# Substitutions in an antibody Fv against a UBP-type domain

The target was a UBP-type domain-containing protein, possibly a single domain of it. The site centred on a long, proline-rich loop near the N-terminus, along with neighbouring helices, strands and loops.

Target sequence: MKQCTHADALPHPEPEPRSETCPECLAEGTDPVQLRLCLVCGHVGCCDSSPRQHATAHHKETGHPVMRTFEPGENWRWCFVDHVLV

Starting Fv: VH: EVQLVQSGAEVKKPGESLKISCKGSGYTFTDYWIGWVRQMPGKGLEWMGDIFPDSSFTTYSEKFKVQVTISADKSISTAYLQWSSLKASDTAMYYCARWLNGREPQAGPAYGYWGQGTLVTVSS VL: DIVMTQTPLSLSVTPGQPASISCRSSQSLLGSYGNTYLHWYLQKPGQSPQLLIYKVSNRASGVPDRFSGSGSGTDFTLKISRVEAEDVGVYYCSQLYTGLLTFGQGTKVEIK

This is the structural model for those sequences.
Amino acid sequence: MKQCTHADALPHPEPEPRSETCPECLAEGTDPVQLRLCLVCGHVGCCDSSPRQHATAHHKETGHPVMRTFEPGENWRWCFVDHVLV
Amino acid sequence: EVQLVQSGAEVKKPGESLKISCKGSGYTFTDYWIGWVRQMPGKGLEWMGDIFPDSSFTTYSEKFKVQVTISADKSISTAYLQWSSLKASDTAMYYCARWLNGREPQAGPAYGYWGQGTLVTVSS
Amino acid sequence: DIVMTQTPLSLSVTPGQPASISCRSSQSLLGSYGNTYLHWYLQKPGQSPQLLIYKVSNRASGVPDRFSGSGSGTDFTLKISRVEAEDVGVYYCSQLYTGLLTFGQGTKVEIK
């Protein structure tokens, strides 16, 4: 089917995480369920199962297309634009 | 060579607006977070917030988020710190700084490059 | 906000002698991936701050090996094995665990 090319345009090496938790969750007094790392700028945001869905909100604000899991033992990346694992 | 060059010293009166600048050169401006740090006379360092210039995504210290506006104009590789109405208590040195990380793996989000500072004096 | 507390706030050292500065955070800085975003900056008189140590123990480019950092969790230490005149200034620890940076109060180091 459709292949995603947004991962090919990511910076190399991947950005260092800018924090170890979601700063927006801390500022708003909410708890993240899981964390995600933006592969463009290093923003760390909470997942869509979390109350505020800060990783998706970051994508909507910035247009940054690809994130990965920021959970120990997991190894996957997601493209917000094409809605596929990459 | 990475350089951050800030605008010159300002002498202002309470109630006036001000926009100071930080021009980055020697690197891809849009790829790195730029932060602003205040130092009041004789005092320590206070982080005010930062910006990712590609998207103008900003994060503010709670203390400063209603006091200042952080912005960037990526077409001229420049970040800004702005007040709509200065107070005498805004008298301070203001530094911009850039993350070290971008080309050095594992450096983390530390401010490796600093501007020369902009002294703002607000006379009551 | 994470409060960073430095001790001592002022330090007067005989040239050639060691110096030690403590930094304590109000909560653990240990991240899920083992990162500890604890950094040290030096501001020499009349100068901009400069990065000295990042991630607890890594010297920034150009920093002499007489500077070392250590610690974990909430307790961190900067050591200068033999203080030189060029080491005078104010030392700040900082954290970025939360993404909302906070500095310690600073430790002024002088030569006596």

All structures and changes in binding described here were predicted, and none was measured. Binder residues are marked HC (heavy chain) or LC (light chain), and unmarked residues belong to the target. Numbering is sequential along each chain. The parent is the best design at the time of each trial.

## 1. HC F57D

HC F57D was predicted to be severely damaging. In the starting design, this CDR-H2 phenylalanine lay against H43, H58, E61 and T62, whereas the variant could not be placed reliably. Aspartate probably failed to replace the ring's broad surface, and its charge may have been repelled by E61.

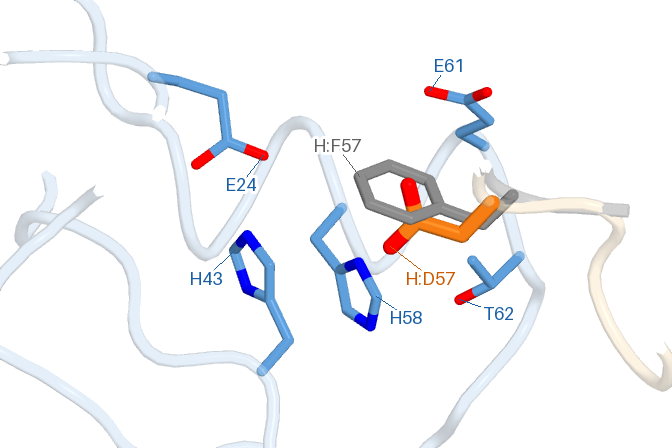
HC F57D laid onto the parent's pose, with the old side chain gray, the new one orange, and target E24, H43, H58, E61 and T62 blue. Only one of the repeated predictions is pictured each time, with dashes for its possible hydrogen bonds; the description keeps to bonds found in a majority of the models.

## 2. HC G102M

Predicted binding was greatly improved by HC G102M, and this variant became the parent. The CDR-H3 glycine had made no lasting contact, while methionine packed against C41 and formed a backbone-to-backbone hydrogen bond with E16. HC R103 also gained packing on P11 and P13, and HC T59 on R18. Replacing a flexible glycine may have both filled a gap and steadied the loop.

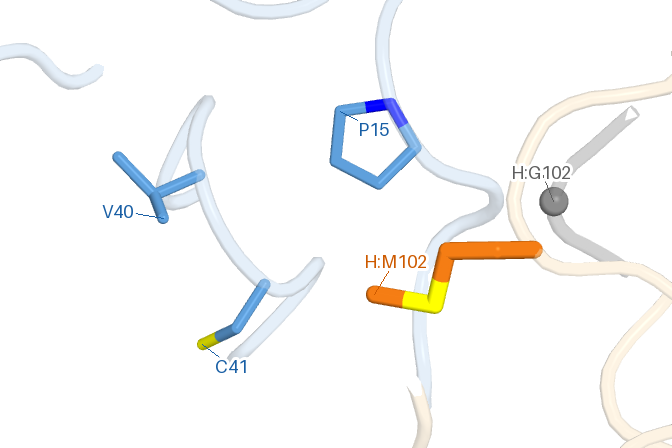
HC G102M with target P15, V40 and C41.

## 3. LC T98V

LC T98V was predicted to be highly deleterious. The CDR-L3 threonine had rested on L26, and valine kept that contact while adding T21. Among shifts elsewhere, LC Y33 lost its hydrogen bond to the E71 backbone. The two side chains are similar in size, so the hydroxyl may have mattered, though the local contacts did not explain the penalty.

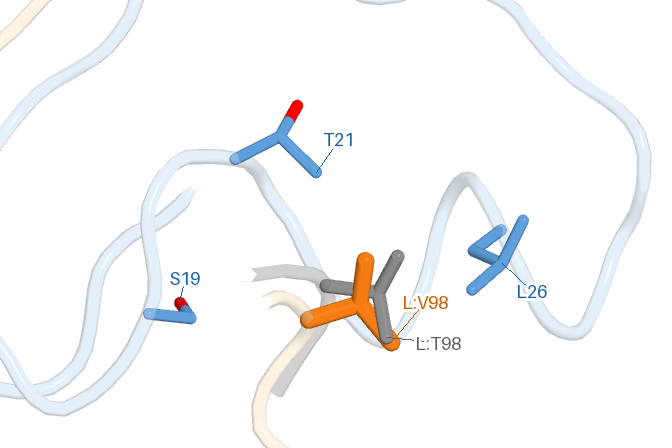
LC T98V beside target S19, T21 and L26.

## 4. LC N35L

The LC N35L variant was expected to be a weaker binder. Asparagine in CDR-L1 had only grazed E20, whereas leucine packed on P17 and E20 and bonded to E20 through its backbone. However, LC S32 left P72, and LC Y33 switched its hydrogen bond from the backbone of E71 to that of F70. The extra packing may have come at the cost of the loop's fit.

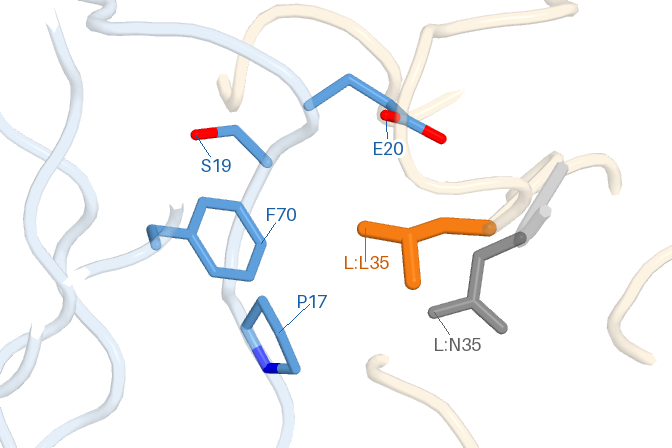
LC N35L among target P17, S19, E20 and F70.

## 5. HC F57L

HC F57L sharply reduced predicted binding. Leucine still reached E61 and T62 but lost the phenylalanine's contacts with H43 and H58. Together with the aspartate result, this suggested that hydrophobicity alone was insufficient and that the histidines favored a large, flat ring.

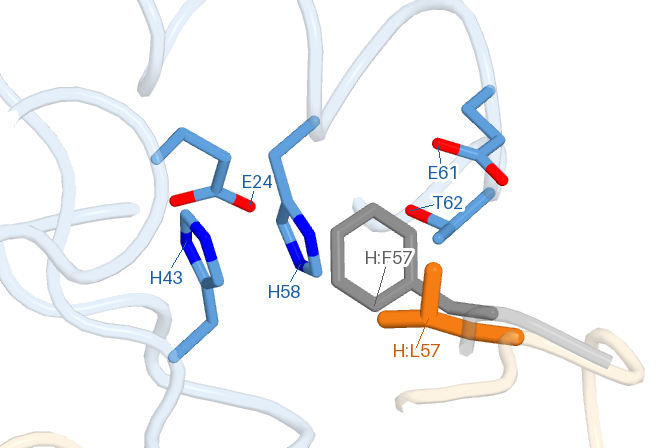
HC F57L with target E24, H43, H58, E61 and T62.

## 6. LC Y97K

LC Y97K was predicted to be harmful. The main-chain hydrogen bond between this CDR-L3 position and E20 survived, but the tyrosine's packing against E20 disappeared. Lysine near a glutamate might look attractive, yet no salt bridge formed. The ring's surface was apparently worth more than an opposite charge.

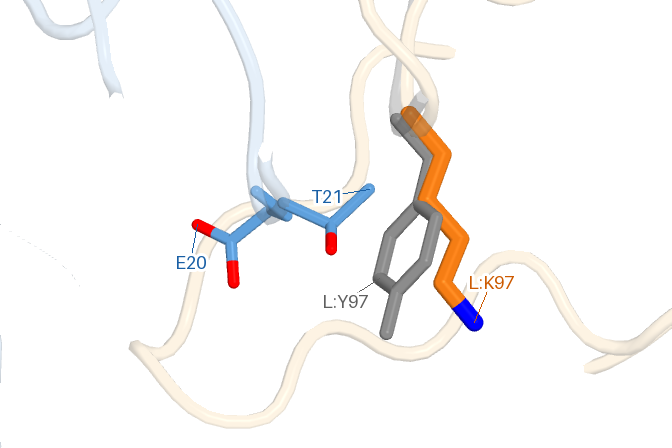
LC Y97K next to target E20 and T21.

## 7. LC L96F

With LC L96F, predicted binding was reduced. The CDR-L3 leucine had only brushed R18, S19 and E20, while phenylalanine packed on R18. HC T59 exchanged its packing on R18 for a hydrogen bond, and LC Y33 lost its bond to E71. A bulky ring may have crowded an arginine already enclosed by HC W33, HC W99 and HC P109.

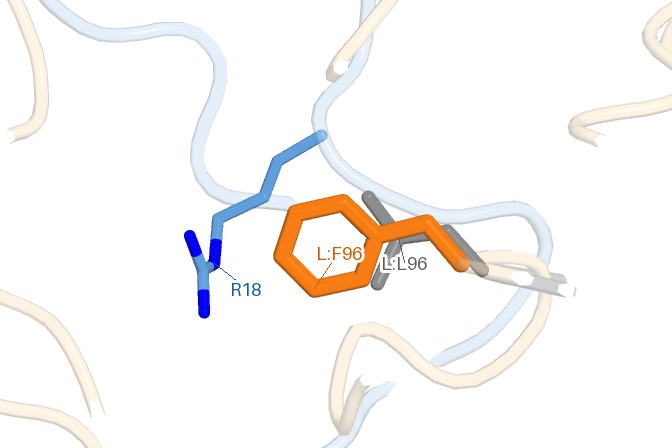
LC L96F and target R18.

## 8. LC N35Q

LC N35Q was predicted to be neutral, and the parent was retained. Like asparagine, glutamine made only marginal contact with E20. Set beside the leucine result, this suggested that a polar amide suited this position, with some latitude in length.

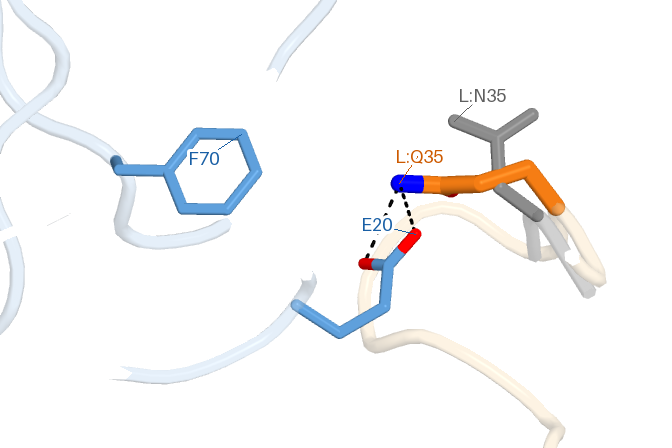
LC N35Q near target E20 and F70.

## 9. LC S32W

LC S32W was predicted to be damaging. Tryptophan preserved the CDR-L1 serine's packing on P72 and added a hydrogen bond from its backbone to E20. Those contacts did not account for the decline, although the large, rigid indole may have been awkward to accommodate.

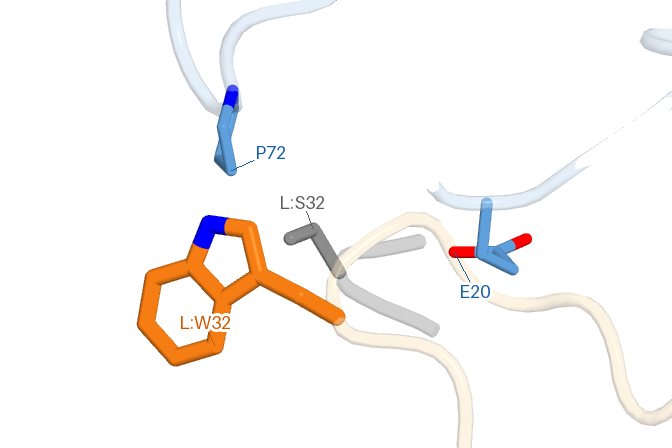
LC S32W with target E20 and P72.

## 10. LC S32M

Predicted binding was essentially unchanged by LC S32M, which was not carried forward. Methionine sat against P72 just as serine had. A flexible chain could perhaps adapt where tryptophan could not, but its extra length brought no new contact.

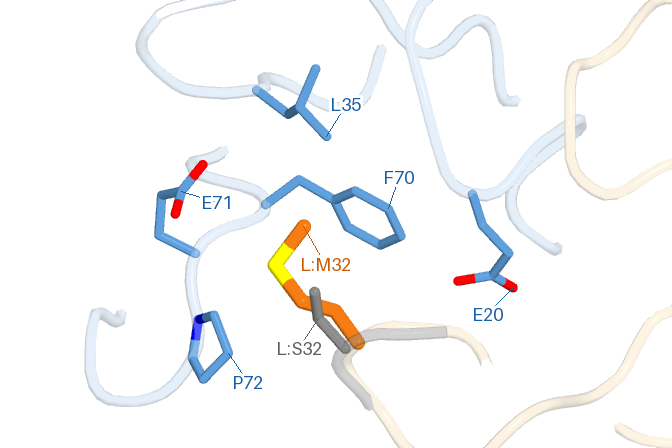
LC S32M alongside target E20, L35, F70, E71 and P72.

## 11. HC D54Y

HC D54Y was expected to give a much weaker binder. The CDR-H2 aspartate had hydrogen-bonded to H64, whereas tyrosine merely leaned against it. HC S55 picked up a bond to H64, but light-chain contacts with E71 and P72 were lost. A compact carboxylate seemed a better partner for this histidine, which already had the HC F52 ring beside it.

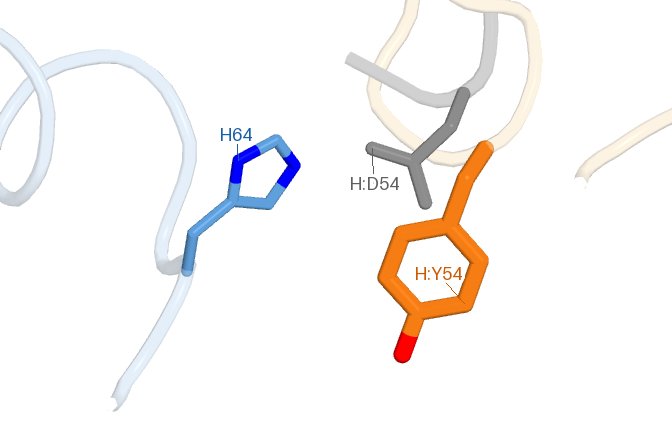
HC D54Y beside target H64.

## 12. LC G99E

LC G99E was predicted to be very harmful. The backbone of this CDR-L3 glycine had hydrogen-bonded to R18, and with glutamate no convincing bound arrangement emerged. There may have been no room for a side chain, even one complementary in charge to arginine, or the loop may have needed backbone angles that favor glycine.

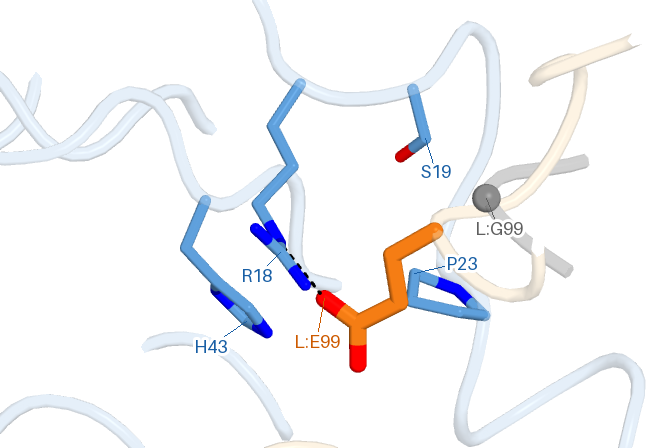
LC G99E with target R18, S19, P23 and H43.

## 13. HC F52V

Predicted binding was heavily reduced with HC F52V. The CDR-H2 phenylalanine had spanned C41 and H64, and the variant's position on the target was too uncertain to assign contacts. A short, branched valine probably could not bridge those separate parts of the surface.

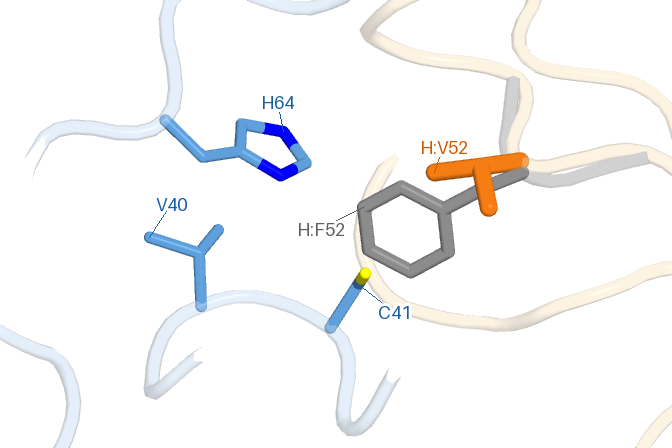
HC F52V superimposed on the parent's pose, with target V40, C41 and H64.

## 14. HC R103K

HC R103K was predicted to be strongly deleterious. The CDR-H3 arginine had lain along P11, P13 and P15 while hydrogen-bonding to the backbones of P13 and V40. Lysine kept only a glancing contact with P13, and the LC G99 bond to R18 also disappeared. Since the charge was preserved, the likely loss was arginine's flat guanidinium group, which can donate hydrogen bonds in several directions.

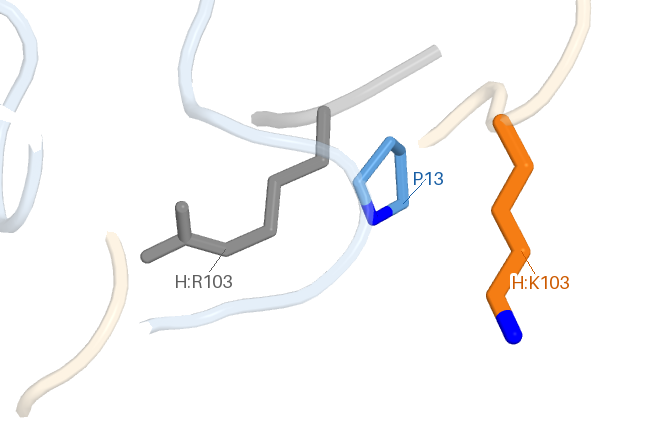
HC R103K near target P13, with the parent laid onto the variant's pose.

## 15. HC R103N

The HC R103N variant was expected to be a far weaker binder. Asparagine held none of the arginine's contacts, and neighbouring HC M102 lost its hold on E16 and C41. The amide was presumably too short to reach the target, and the arginine may also have helped to seat the adjoining part of CDR-H3.

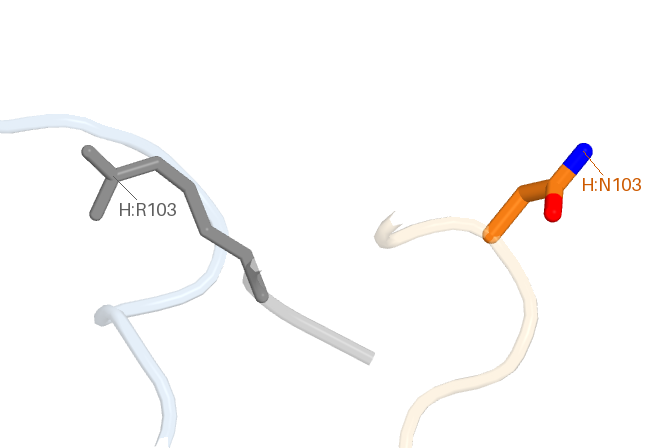
HC R103N with the parent laid onto the variant's pose and no target residue near enough to draw.

## 16. LC Y97P

LC Y97P was predicted to be highly damaging. Tyrosine had supplied packing and a main-chain hydrogen bond at E20, while the proline variant yielded no dependable complex. Proline removes the aromatic ring, lacks a backbone NH and restricts loop geometry, which may explain why it cost more than lysine had.

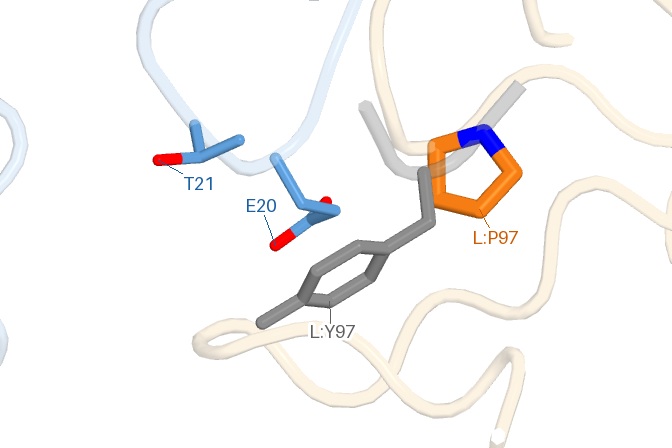
LC Y97P with target E20 and T21.

## 17. LC L96N

LC L96N was predicted to be beneficial and was carried forward. Where leucine had only skimmed R18, S19 and E20, asparagine hydrogen-bonded to the R18 backbone. LC S32 gained hydrogen bonds to E20 and HC D54 added packing on H64, although LC Y37 lost its contacts with P17. A small polar side chain appeared to suit this stretch of target backbone better than leucine or phenylalanine.

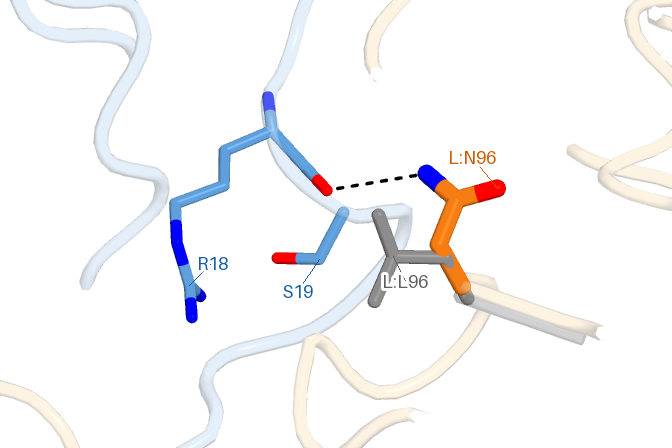
LC L96N next to target R18 and S19.

## The best design and what this target wants

The best design combined HC G102M/LC L96N and was expected to be a much stronger binder than the start, with a confidently modelled interface.

Final Fv: VH: EVQLVQSGAEVKKPGESLKISCKGSGYTFTDYWIGWVRQMPGKGLEWMGDIFPDSSFTTYSEKFKVQVTISADKSISTAYLQWSSLKASDTAMYYCARWLNMREPQAGPAYGYWGQGTLVTVSS VL: DIVMTQTPLSLSVTPGQPASISCRSSQSLLGSYGNTYLHWYLQKPGQSPQLLIYKVSNRASGVPDRFSGSGSGTDFTLKISRVEAEDVGVYYCSQNYTGLLTFGQGTKVEIK

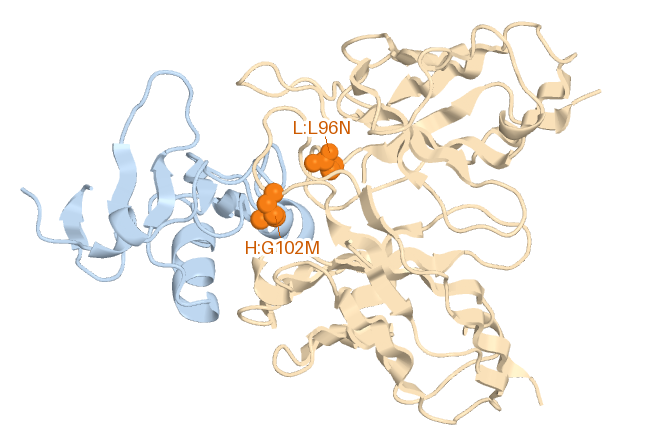
The whole final complex, with the target pale blue, the binder pale orange, and the HC G102M/LC L96N side chains as orange spheres.

The predictions favored a binder that surrounded R18 and hydrogen-bonded to the backbone of its loop. HC W33, HC W99, HC T59 and HC P109 packed on that arginine and HC D50 paired with its charge, while LC K55 paired with E16, though none of these positions was varied. Along the same loop, the preferred residues were methionine over glycine at HC 102, arginine at HC 103, a small amide at LC 96, tyrosine at LC 97 and glycine at LC 99. Beside L26, threonine was favored over valine at LC 98.

On the histidine-rich patch, the predictions favored aromatic rings at HC 52 and HC 57, with aspartate at HC 54 to engage H64. CDR-L1 was more permissive, accepting serine or methionine at LC 32 and either amide at LC 35.

The predictions argued against shrinking the CDR-H2 rings, placing bulky aromatics at LC 32, LC 96 or HC 54, putting leucine at LC 35, and disturbing the CDR-L3 backbone. Keeping or complementing a charge was a poor guide when the substitution gave up shape or hydrogen bonding.